# Reading a Nanobody Interface, One Substitution at a Time

The target is a HEAT repeat domain-containing protein from Thermodesulfobacteriota, and the binder is a nanobody. Both are numbered sequentially along the chains shown.

Target: MGSRAIKARVLELLRGQDLGPMRHELALLPPKDAVNALFPLICREEPSLRWRAITCMGEAVARLAEIEMEEARIVMRRFLWSLNDESGGIGWGVPEALAESMCHHPVLAKEYAHMLISYMREDGEEICQDGNYIEHPLLQRGVLWGMARLSGCRPELLREKGAGADIPPYLHTKDAETRASAIVACGNLYLTATEATLRQLALDSAPVTLYGEGKFQTTTVGELAQAALERMNE

Starting binder, the first parent sequence: EVQLVESGGGVVQPGGSLRLSCVASRITSNILDVAWYRQTPGNQRDWLATIFYFFPDKYADSVKGRFTVSRDNAKNTVYLQMNSLRPEDTALYYCRDVNTNYWGQGTLVTVSS

Computed backbone of the complex, before any changes:
Amino acid sequence: MGSRAIKARVLELLRGQDLGPMRHELALLPPKDAVNALFPLICREEPSLRWRAITCMGEAVARLAEIEMEEARIVMRRFLWSLNDESGGIGWGVPEALAESMCHHPVLAKEYAHMLISYMREDGEEICQDGNYIEHPLLQRGVLWGMARLSGCRPELLREKGAGADIPPYLHTKDAETRASAIVACGNLYLTATEATLRQLALDSAPVTLYGEGKFQTTTVGELAQAALERMNE
Amino acid sequence: EVQLVESGGGVVQPGGSLRLSCVASRITSNILDVAWYRQTPGNQRDWLATIFYFFPDKYADSVKGRFTVSRDNAKNTVYLQMNSLRPEDTALYYCRDVNTNYWGQGTLVTVSS
């Protein structure tokens, strides 16, 4: 099957009805071919297509890692390269795909979590330059979604990497989805120092729609803050 | 108006199982986050477990391993599965909607031989 046919097949599968059968069919493709076909789809404007592509990308990279780890590392570095080039669609969806890949493979998480964290940090002193701060609102939204995702699947790794200090400032950002993702990360990481801020956010009626477990779910920033407080207080 | 109704309580022998339901009638939205409690006469309500939409579920140490929460979003229902029941599990069981702080009226569970 040629590259054009694989791309058309992947697009057709992502537009199917059920997530389970779609994921099964994609898993039958060679992982490297699936990754290459998914790469242009993680940045698509259509949300259902984009998020299905992000989900499947993480799974495909993890399958590639199980077959040949260095090929998966090449894909991870390709993601990082895409983020250093802020040209439109290629960078969009990449922070989310990084997080999905790391959630599905512990070696990739260990090797690359620090890079996702670095996108929250501004560069410090010349000796300790570990920040690659992303200010573009759409990409920043993706970084915080990725942090929320990793906080659920890899909480101990994020604590070891010091991510708990980087997340709270994003509770104050203008973008409601970014605030929502930061709240999820706070709750997952038990960042109890943020409780006062979360109580203020509990009054925030801004609506948000978040992707998770194959579906979009609408809530408010305030409802998420209430849930995070509930979780942290036992 | 939000209204929560617990059901599934009853009499069961020690070692038995029951599944409680918490059904929400909604004007506008799905129930996302539900906490389960139980109460014996003369005591405060004891927290048992919370199911979250966006976070991992939580359990009190006293029920960990025996009780499990789950949801069916199509039915706007949350479940508390109770296994290996003991006489000290006898109580009135309540669900609470975390976001609205509304409580159900309770369903009675009696564990006796």

The structures are modelled, and every effect on binding described here comes from a computed interface score, not from an experiment.

## CDR2 against the target's R231 helix

Tell me what F to W at position 52, F to N at position 54, K to N at position 58 (all CDR2) and N to F at position 99 (CDR3) do to affinity for the target.

Prediction: Lowers it, by a large margin. In the parent sequence, F52 rests on the target's A227, E230 and R231, F54 lies against L210, Q217, T219 and L224, K58 hydrogen-bonds to the backbone of R231, and N99 touches E223. The model finds no dependable pose for the candidate. One likely reason is that polar N54 suits L210 and L224 poorly. The parent stays.

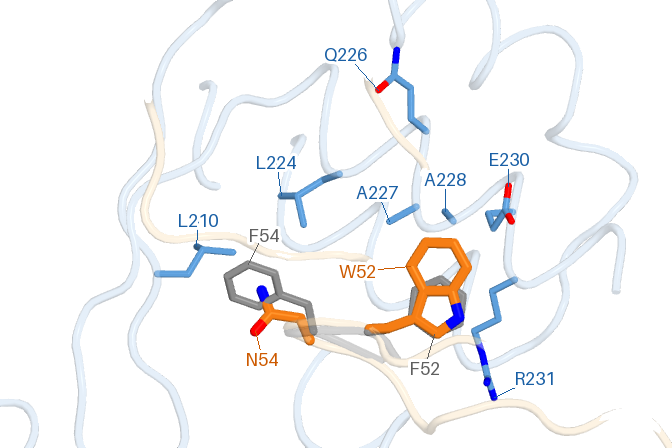
Close-up of F to N at position 54 and F to W at position 52, laid onto the parent's pose, with old side chains gray, new ones orange and target residues including L210, L224, A227 and R231 blue. Here and below, any dashes link polar atoms that lie close in one sampled model; the text follows the consensus of the predictions, so the two can differ.

Is this binder improved by L to S at position 32 (CDR1), F to N at position 55 (CDR2) and N to H at position 99 (CDR3)?

Prediction: It appears not; binding worsens greatly. The parent's L32 leans on Q217, N99 touches E223, and F55 sits among V184, G187, N188, A227, A228 and R231. The candidate yields no reliable arrangement, perhaps because N55 is too polar for V184 and the alanines. The parent is kept.

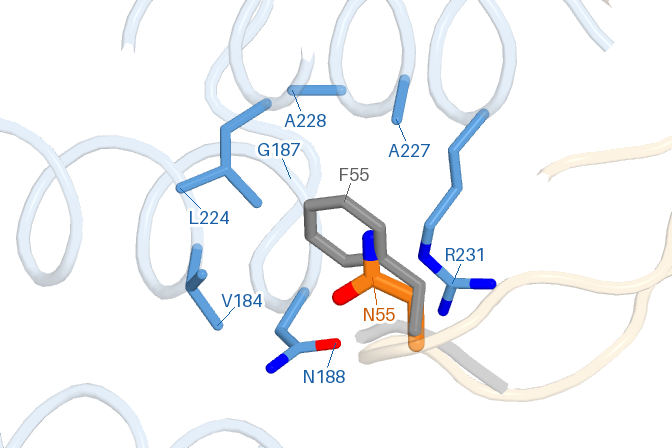
Close-up of F to N at position 55, laid onto the parent's pose, with target residues including V184, A227 and A228.

Do D to L at position 33 (CDR1), Y to I at position 53, D to R at position 57 (both CDR2) and V to L at position 98 (CDR3) make this binder stickier to the target?

Prediction: No, much less sticky. Y53 lies on Q217 and V98 on E230, while D33 and D57 only graze A227 and R231. Again no trustworthy pose emerges. R57 probably brings positive charge towards the target's own R231, which would repel it. The parent remains.

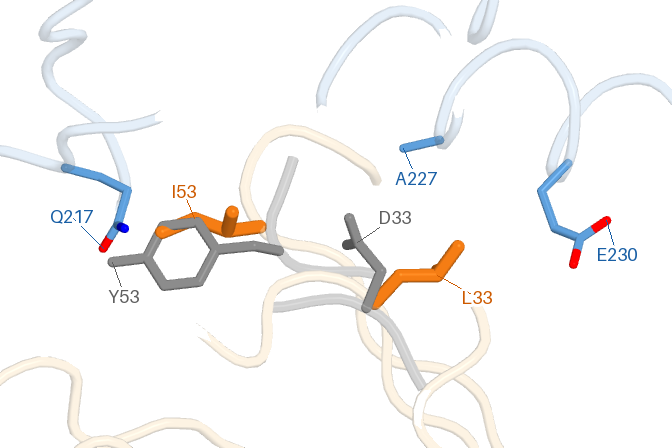
Close-up of Y to I at position 53 and D to L at position 33, with target residues Q217, A227 and E230.

## The edge near E234 and G152

Tell me what F to Y at position 52, P to V at position 56 and K to R at position 58, all in CDR2, do to affinity for the target.

Prediction: Raises it. Y52 still touches A227 and R231 and adds a hydrogen bond to E234. V56 keeps its backbone hydrogen bond to R231, gains another to N188 and touches G152. R58 keeps K58's bond to the backbone of R231 and adds a hydrogen bond to Y190 and a salt bridge with E234. That added pairing of opposite charges may help, though the three changes came together. All three carry forward into the new parent.

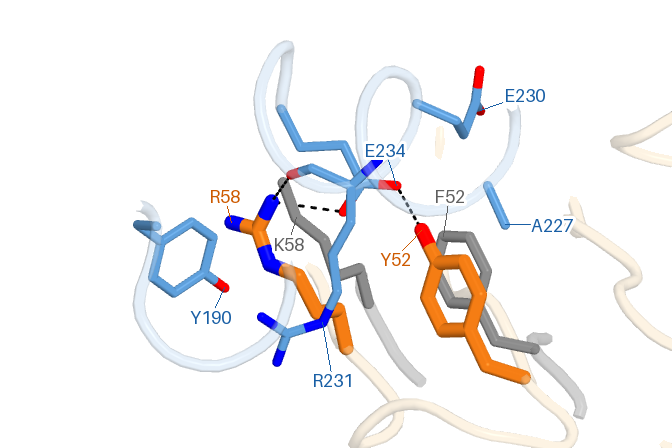
Close-up of K to R at position 58 and F to Y at position 52, with target residues Y190, A227, E230, R231 and E234.

Is this binder improved by D to F at position 33 (CDR1) and Y to D at position 52, F to D at position 55 and R to H at position 58 (CDR2)?

Prediction: It appears not; binding worsens greatly. F55 now also reaches I183 and L224, Y52 and R58 both engage E234, and D33 merely brushes A227. The candidate has no pose worth trusting. A charged D55 among I183, V184 and L224 is a plausible cause. Nothing carries forward.

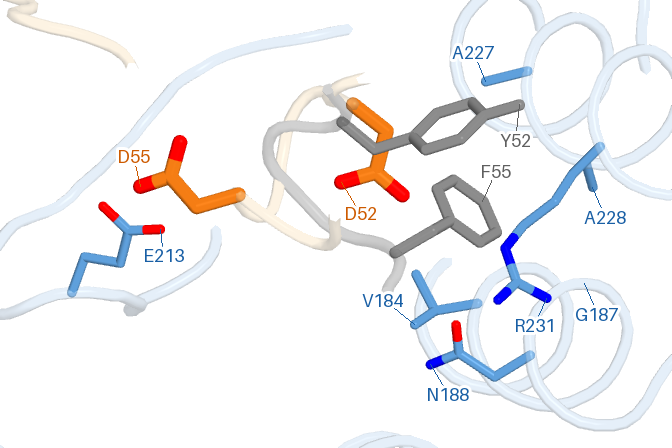
Close-up of F to D at position 55 and Y to D at position 52, laid onto the parent's pose, with target residues including V184, N188, A227 and R231.

Do N to Q at position 30 (CDR1) and Y to R at position 53, V to Q at position 56 and R to Y at position 58 (CDR2) make this binder stickier to the target?

Prediction: No, far less sticky. N30 sits at the margin of K215 and Q217, Y53 rests on both, V56 touches G152, and R58 pairs with E234. The model cannot place the candidate securely. Y58 lacks the positive charge that pairs with E234, which may contribute. The parent stands.

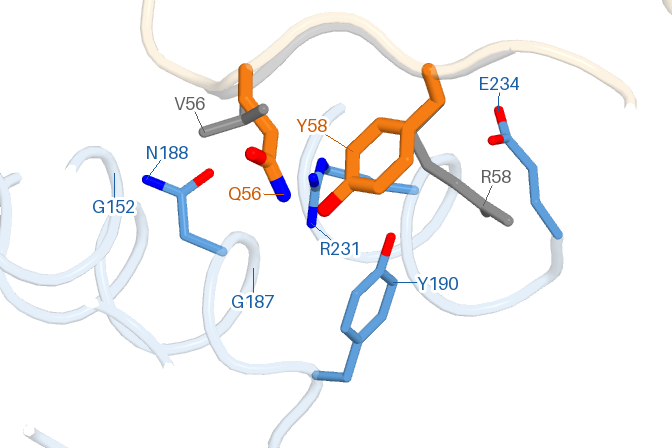
Close-up of R to Y at position 58 and V to Q at position 56, laid onto the parent's pose, with target residues including G152, Y190, R231 and E234.

Tell me what S to Y at position 29, I to L at position 31 (both CDR1), V to G at position 56 and R to K at position 58 (both CDR2) do to affinity for the target.

Prediction: Lowers it, by a large margin. Positions 29 and 31 have no steady target contact before or after. G56 keeps both backbone hydrogen bonds but loses V56's touch on G152. K58 still contacts Y190, R231 and E234, and bonds to the backbones of R231 and E234, but the salt bridge is gone. These losses look too modest to explain the size of the drop. The parent stays.

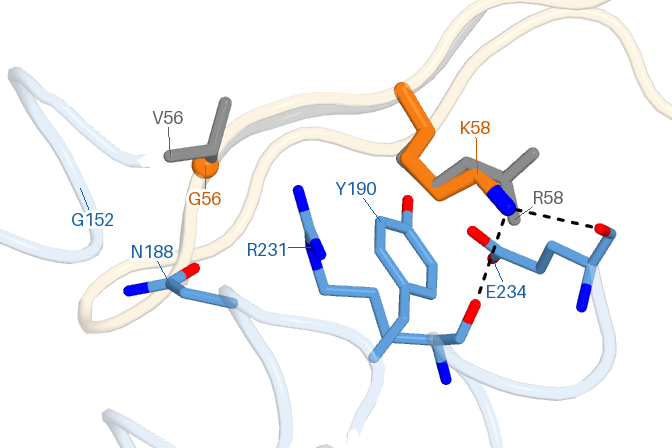
Close-up of R to K at position 58 and V to G at position 56, with target residues G152, N188, Y190, R231 and E234.

## The pocket around V184 and A227

Is this binder improved by N to H at position 30 (CDR1) and Y to R at position 52 and F to Y at position 55 (CDR2)?

Prediction: It appears not; binding worsens greatly. R52 forms salt bridges with E230 and E234, and H30 just grazes T218. Y55 keeps V184, A227, A228 and R231 and hydrogen-bonds to the backbone of L224, but loses I183, G187 and N188. The pose shifts, and R58 loses its bond to the backbone of R231. Perhaps tyrosine's added polar group suits this pocket less well than plain phenylalanine. The parent is retained.

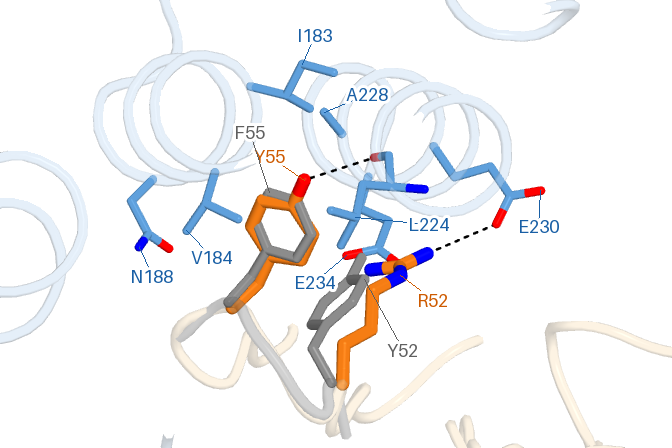
Close-up of F to Y at position 55 and Y to R at position 52, with target residues including I183, V184, L224, E230 and E234.

Do N to H at position 30 (CDR1), F to W at position 55 (CDR2) and V to Q at position 98 and N to Y at position 99 (CDR3) make this binder stickier to the target?

Prediction: No, far less sticky. The parent's F55 fills the pocket, V98 lies on E230 and N99 on E223, while N30 contributes little. No confident placement comes back for the candidate. W55 may simply be too large for the space F55 occupies. The parent remains.

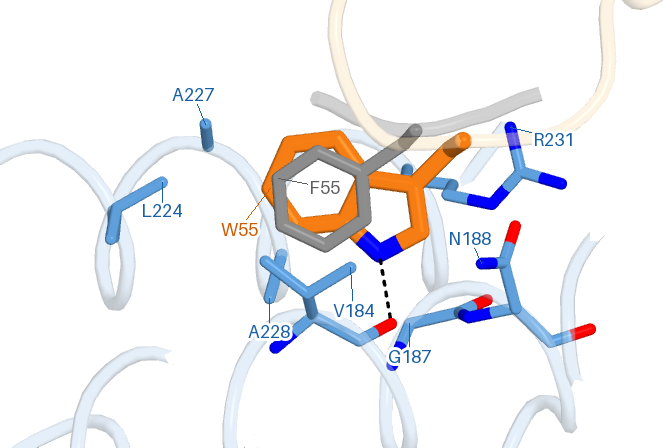
Close-up of F to W at position 55, with target residues including V184, L224, A227 and R231.

Tell me what T to W at position 50, F to H at position 55, V to W at position 56 (all CDR2) and V to I at position 98 (CDR3) do to affinity for the target.

Prediction: Lowers it, by a large margin. T50 hydrogen-bonds to E234, F55 fills its pocket, V56 touches G152 and V98 lies on E230. The candidate's pose is too uncertain to read. H55 is more polar than phenylalanine, a likely handicap here. No substitution is adopted.

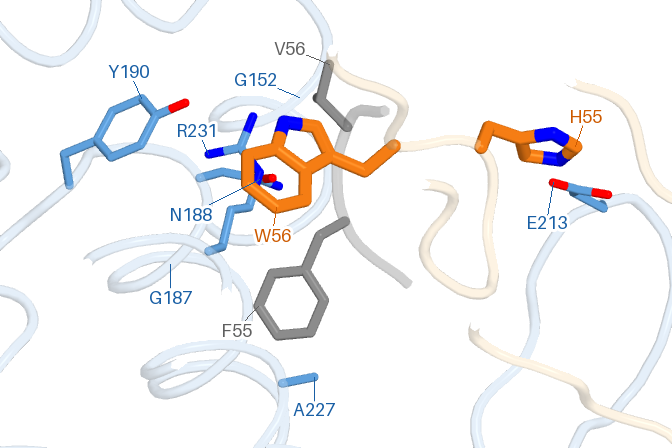
Close-up of F to H at position 55 and V to W at position 56, laid onto the parent's pose, with target residues including G152, N188, A227 and R231.

## From L210 and Q217 across to E223

Is this binder improved by D to F at position 33 (CDR1), Y to L at position 53 and F to L at position 54 (both CDR2) and N to I at position 99 (CDR3)?

Prediction: It appears so. F33 now touches E223, L224 and A227, where D33 barely reached A227. L53 keeps Q217 and trades K215 for T219; L54 keeps L210, Q217 and L224 but drops T219; I99 adds Q226 to E223. R58 loses its bond to the backbone of R231. Exchanging a charged D33 for a greasy ring beside L224 and A227 may help, but no single change is isolated. All four carry forward.

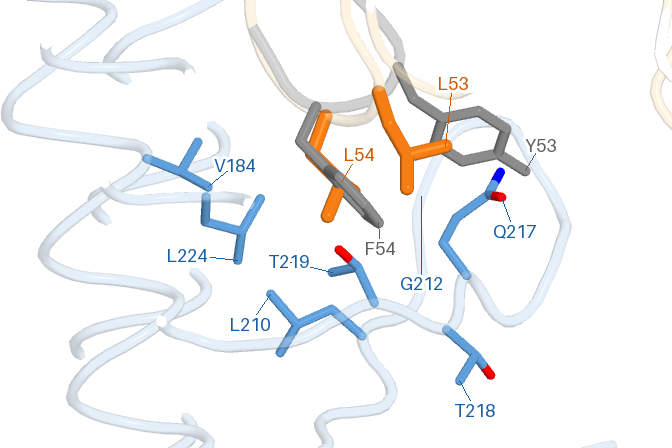
Close-up of F to L at position 54 and Y to L at position 53, with target residues including L210, Q217, T219 and L224.

Do T to H at position 50, L to K at position 54, V to Q at position 56 and R to E at position 58, all in CDR2, make this binder stickier to the target?

Prediction: No, far less sticky. In the current parent, T50 only skims E230, L54 lies on L210, Q217 and L224, V56 touches G152, and R58 forms a salt bridge with E230. The candidate gives no firm pose. E58 would set negative charge near E230 in place of that salt bridge, a probable penalty. The parent stays.

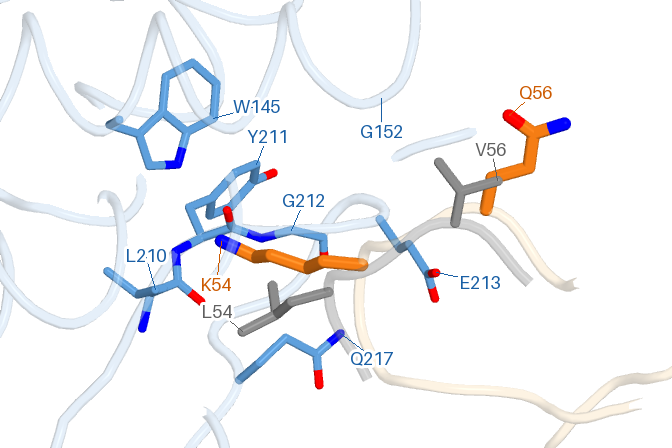
Close-up of L to K at position 54 and V to Q at position 56, laid onto the parent's pose, with target residues including G152, L210, Y211 and Q217.

Tell me what T to D at position 28, S to F at position 29, N to I at position 30 and L to K at position 32, all in CDR1, do to affinity for the target.

Prediction: Raises it. L32 merely skimmed T218, T219 and E223; K32 forms a salt bridge with E223. Positions 28, 29 and 30 show no steady contact before or after. Elsewhere Y52 regains A227 and L54 reaches V184, while L53 loses Q217 and T219. The new charge pairing is a reasonable explanation, though not an isolated one. All four substitutions carry forward.

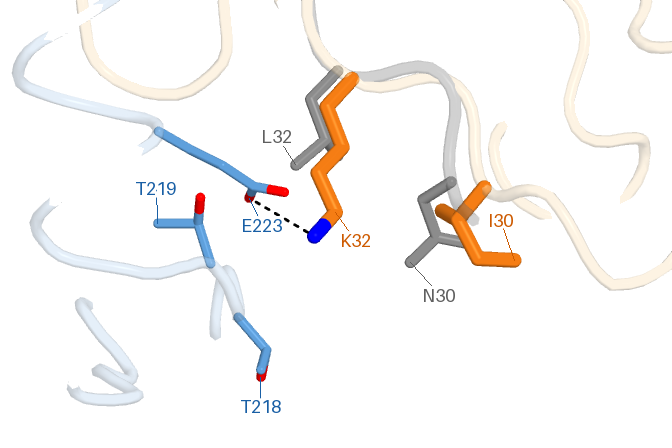
Close-up of L to K at position 32 and N to I at position 30, with target residues T218, T219 and E223.

## Contacts with E230

Is this binder improved by F to R at position 33 (CDR1), T to L at position 50 and L to F at position 53 (both CDR2) and V to I at position 98 (CDR3)?

Prediction: It appears not; binding worsens greatly. R33 keeps A227 and gains a salt bridge with E230, but loses L224. L50 has no steady contact where T50 hydrogen-bonded to E230. F53 rests on Q217, I98 only skims E230, and both K32's salt bridge and Y52's contacts with E230 vanish. Leucine's side chain cannot hydrogen-bond as threonine's does, which may be part of the loss. The parent is unchanged.

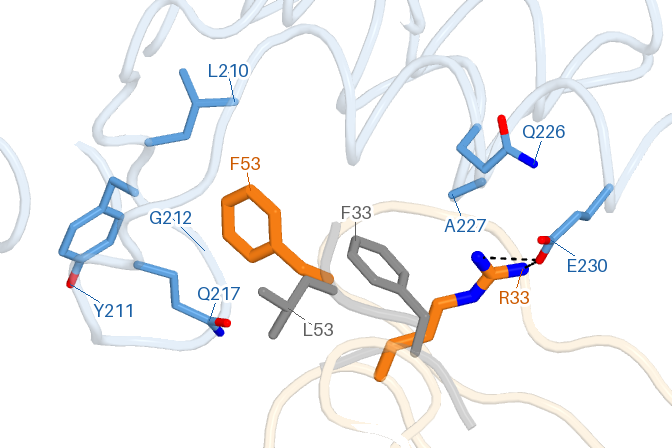
Close-up of F to R at position 33 and L to F at position 53, with target residues including L210, Q217, A227 and E230.

Do Y to H at position 52, L to Y at position 54, R to W at position 58 (all CDR2) and V to R at position 98 (CDR3) make this binder stickier to the target?

Prediction: No, less sticky. H52 keeps A227 but loses E230 and R231. Y54 holds only L210, with a hydrogen bond to its backbone, giving up V184, Q217 and L224. W58 touches E230 and R231 without R58's salt bridge to E234, and R98 gains one with E230. K32 also loses its pairing with E223. Uncharged W58 cannot replace the lost charge pairing, a likely cost. The parent stands.

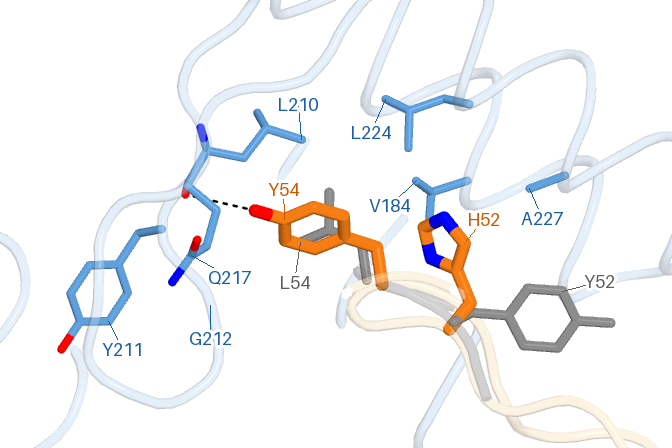
Close-up of L to Y at position 54 and Y to H at position 52, with target residues including V184, L210, Q217, L224 and A227.

## The best design and what this target wants

The best design is the parent carrying the CDR1 changes at positions 28, 29, 30 and 32, on top of the two earlier improved sets. It is predicted to bind far better than the starting binder.

Best design: EVQLVESGGGVVQPGGSLRLSCVASRIDFIIKFVAWYRQTPGNQRDWLATIYLLFVDRYADSVKGRFTVSRDNAKNTVYLQMNSLRPEDTALYYCRDVITNYWGQGTLVTVSS

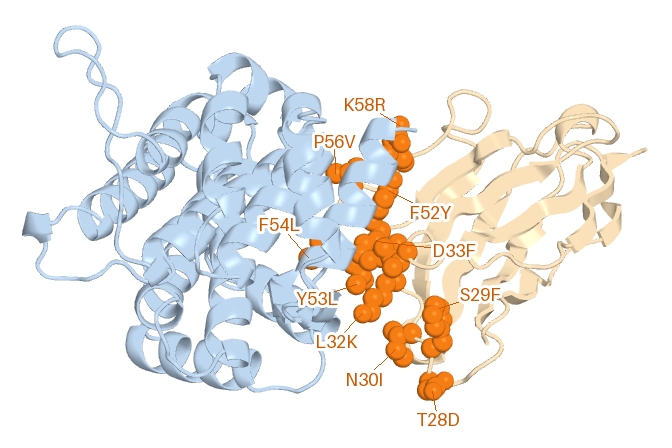
The whole final complex, with the target pale blue, the binder pale orange and side chains that differ from the start shown as orange spheres.

The predictions favor a greasy centre ringed by matched charges. At position 55, phenylalanine fills the pocket lined by I183, V184, L224 and the alanines; every candidate replacing it, whether with N, D, Y, W or H, fares far worse. Position 54 wants a greasy side chain against L210 and L224: F and then L serve, while N, K and Y appear only in losing candidates. F33 adds contact with L224 and A227.

Around this centre, the target's acids favor positive or hydrogen-bonding partners: K32 for E223, R58 for E234, and T50 and Y52 for E230. V56 suits the spot by G152, and V98 and I99 complete the CDR3 side.

What to avoid is polar or charged groups in the pocket, acids facing E223, E230 or E234, and extra positive charge near R231, although R58 is tolerated close to it. A new salt bridge does not guarantee a gain, as R52, R33 and R98 show. Because substitutions were always tested in groups, these are leanings for each position, not proofs.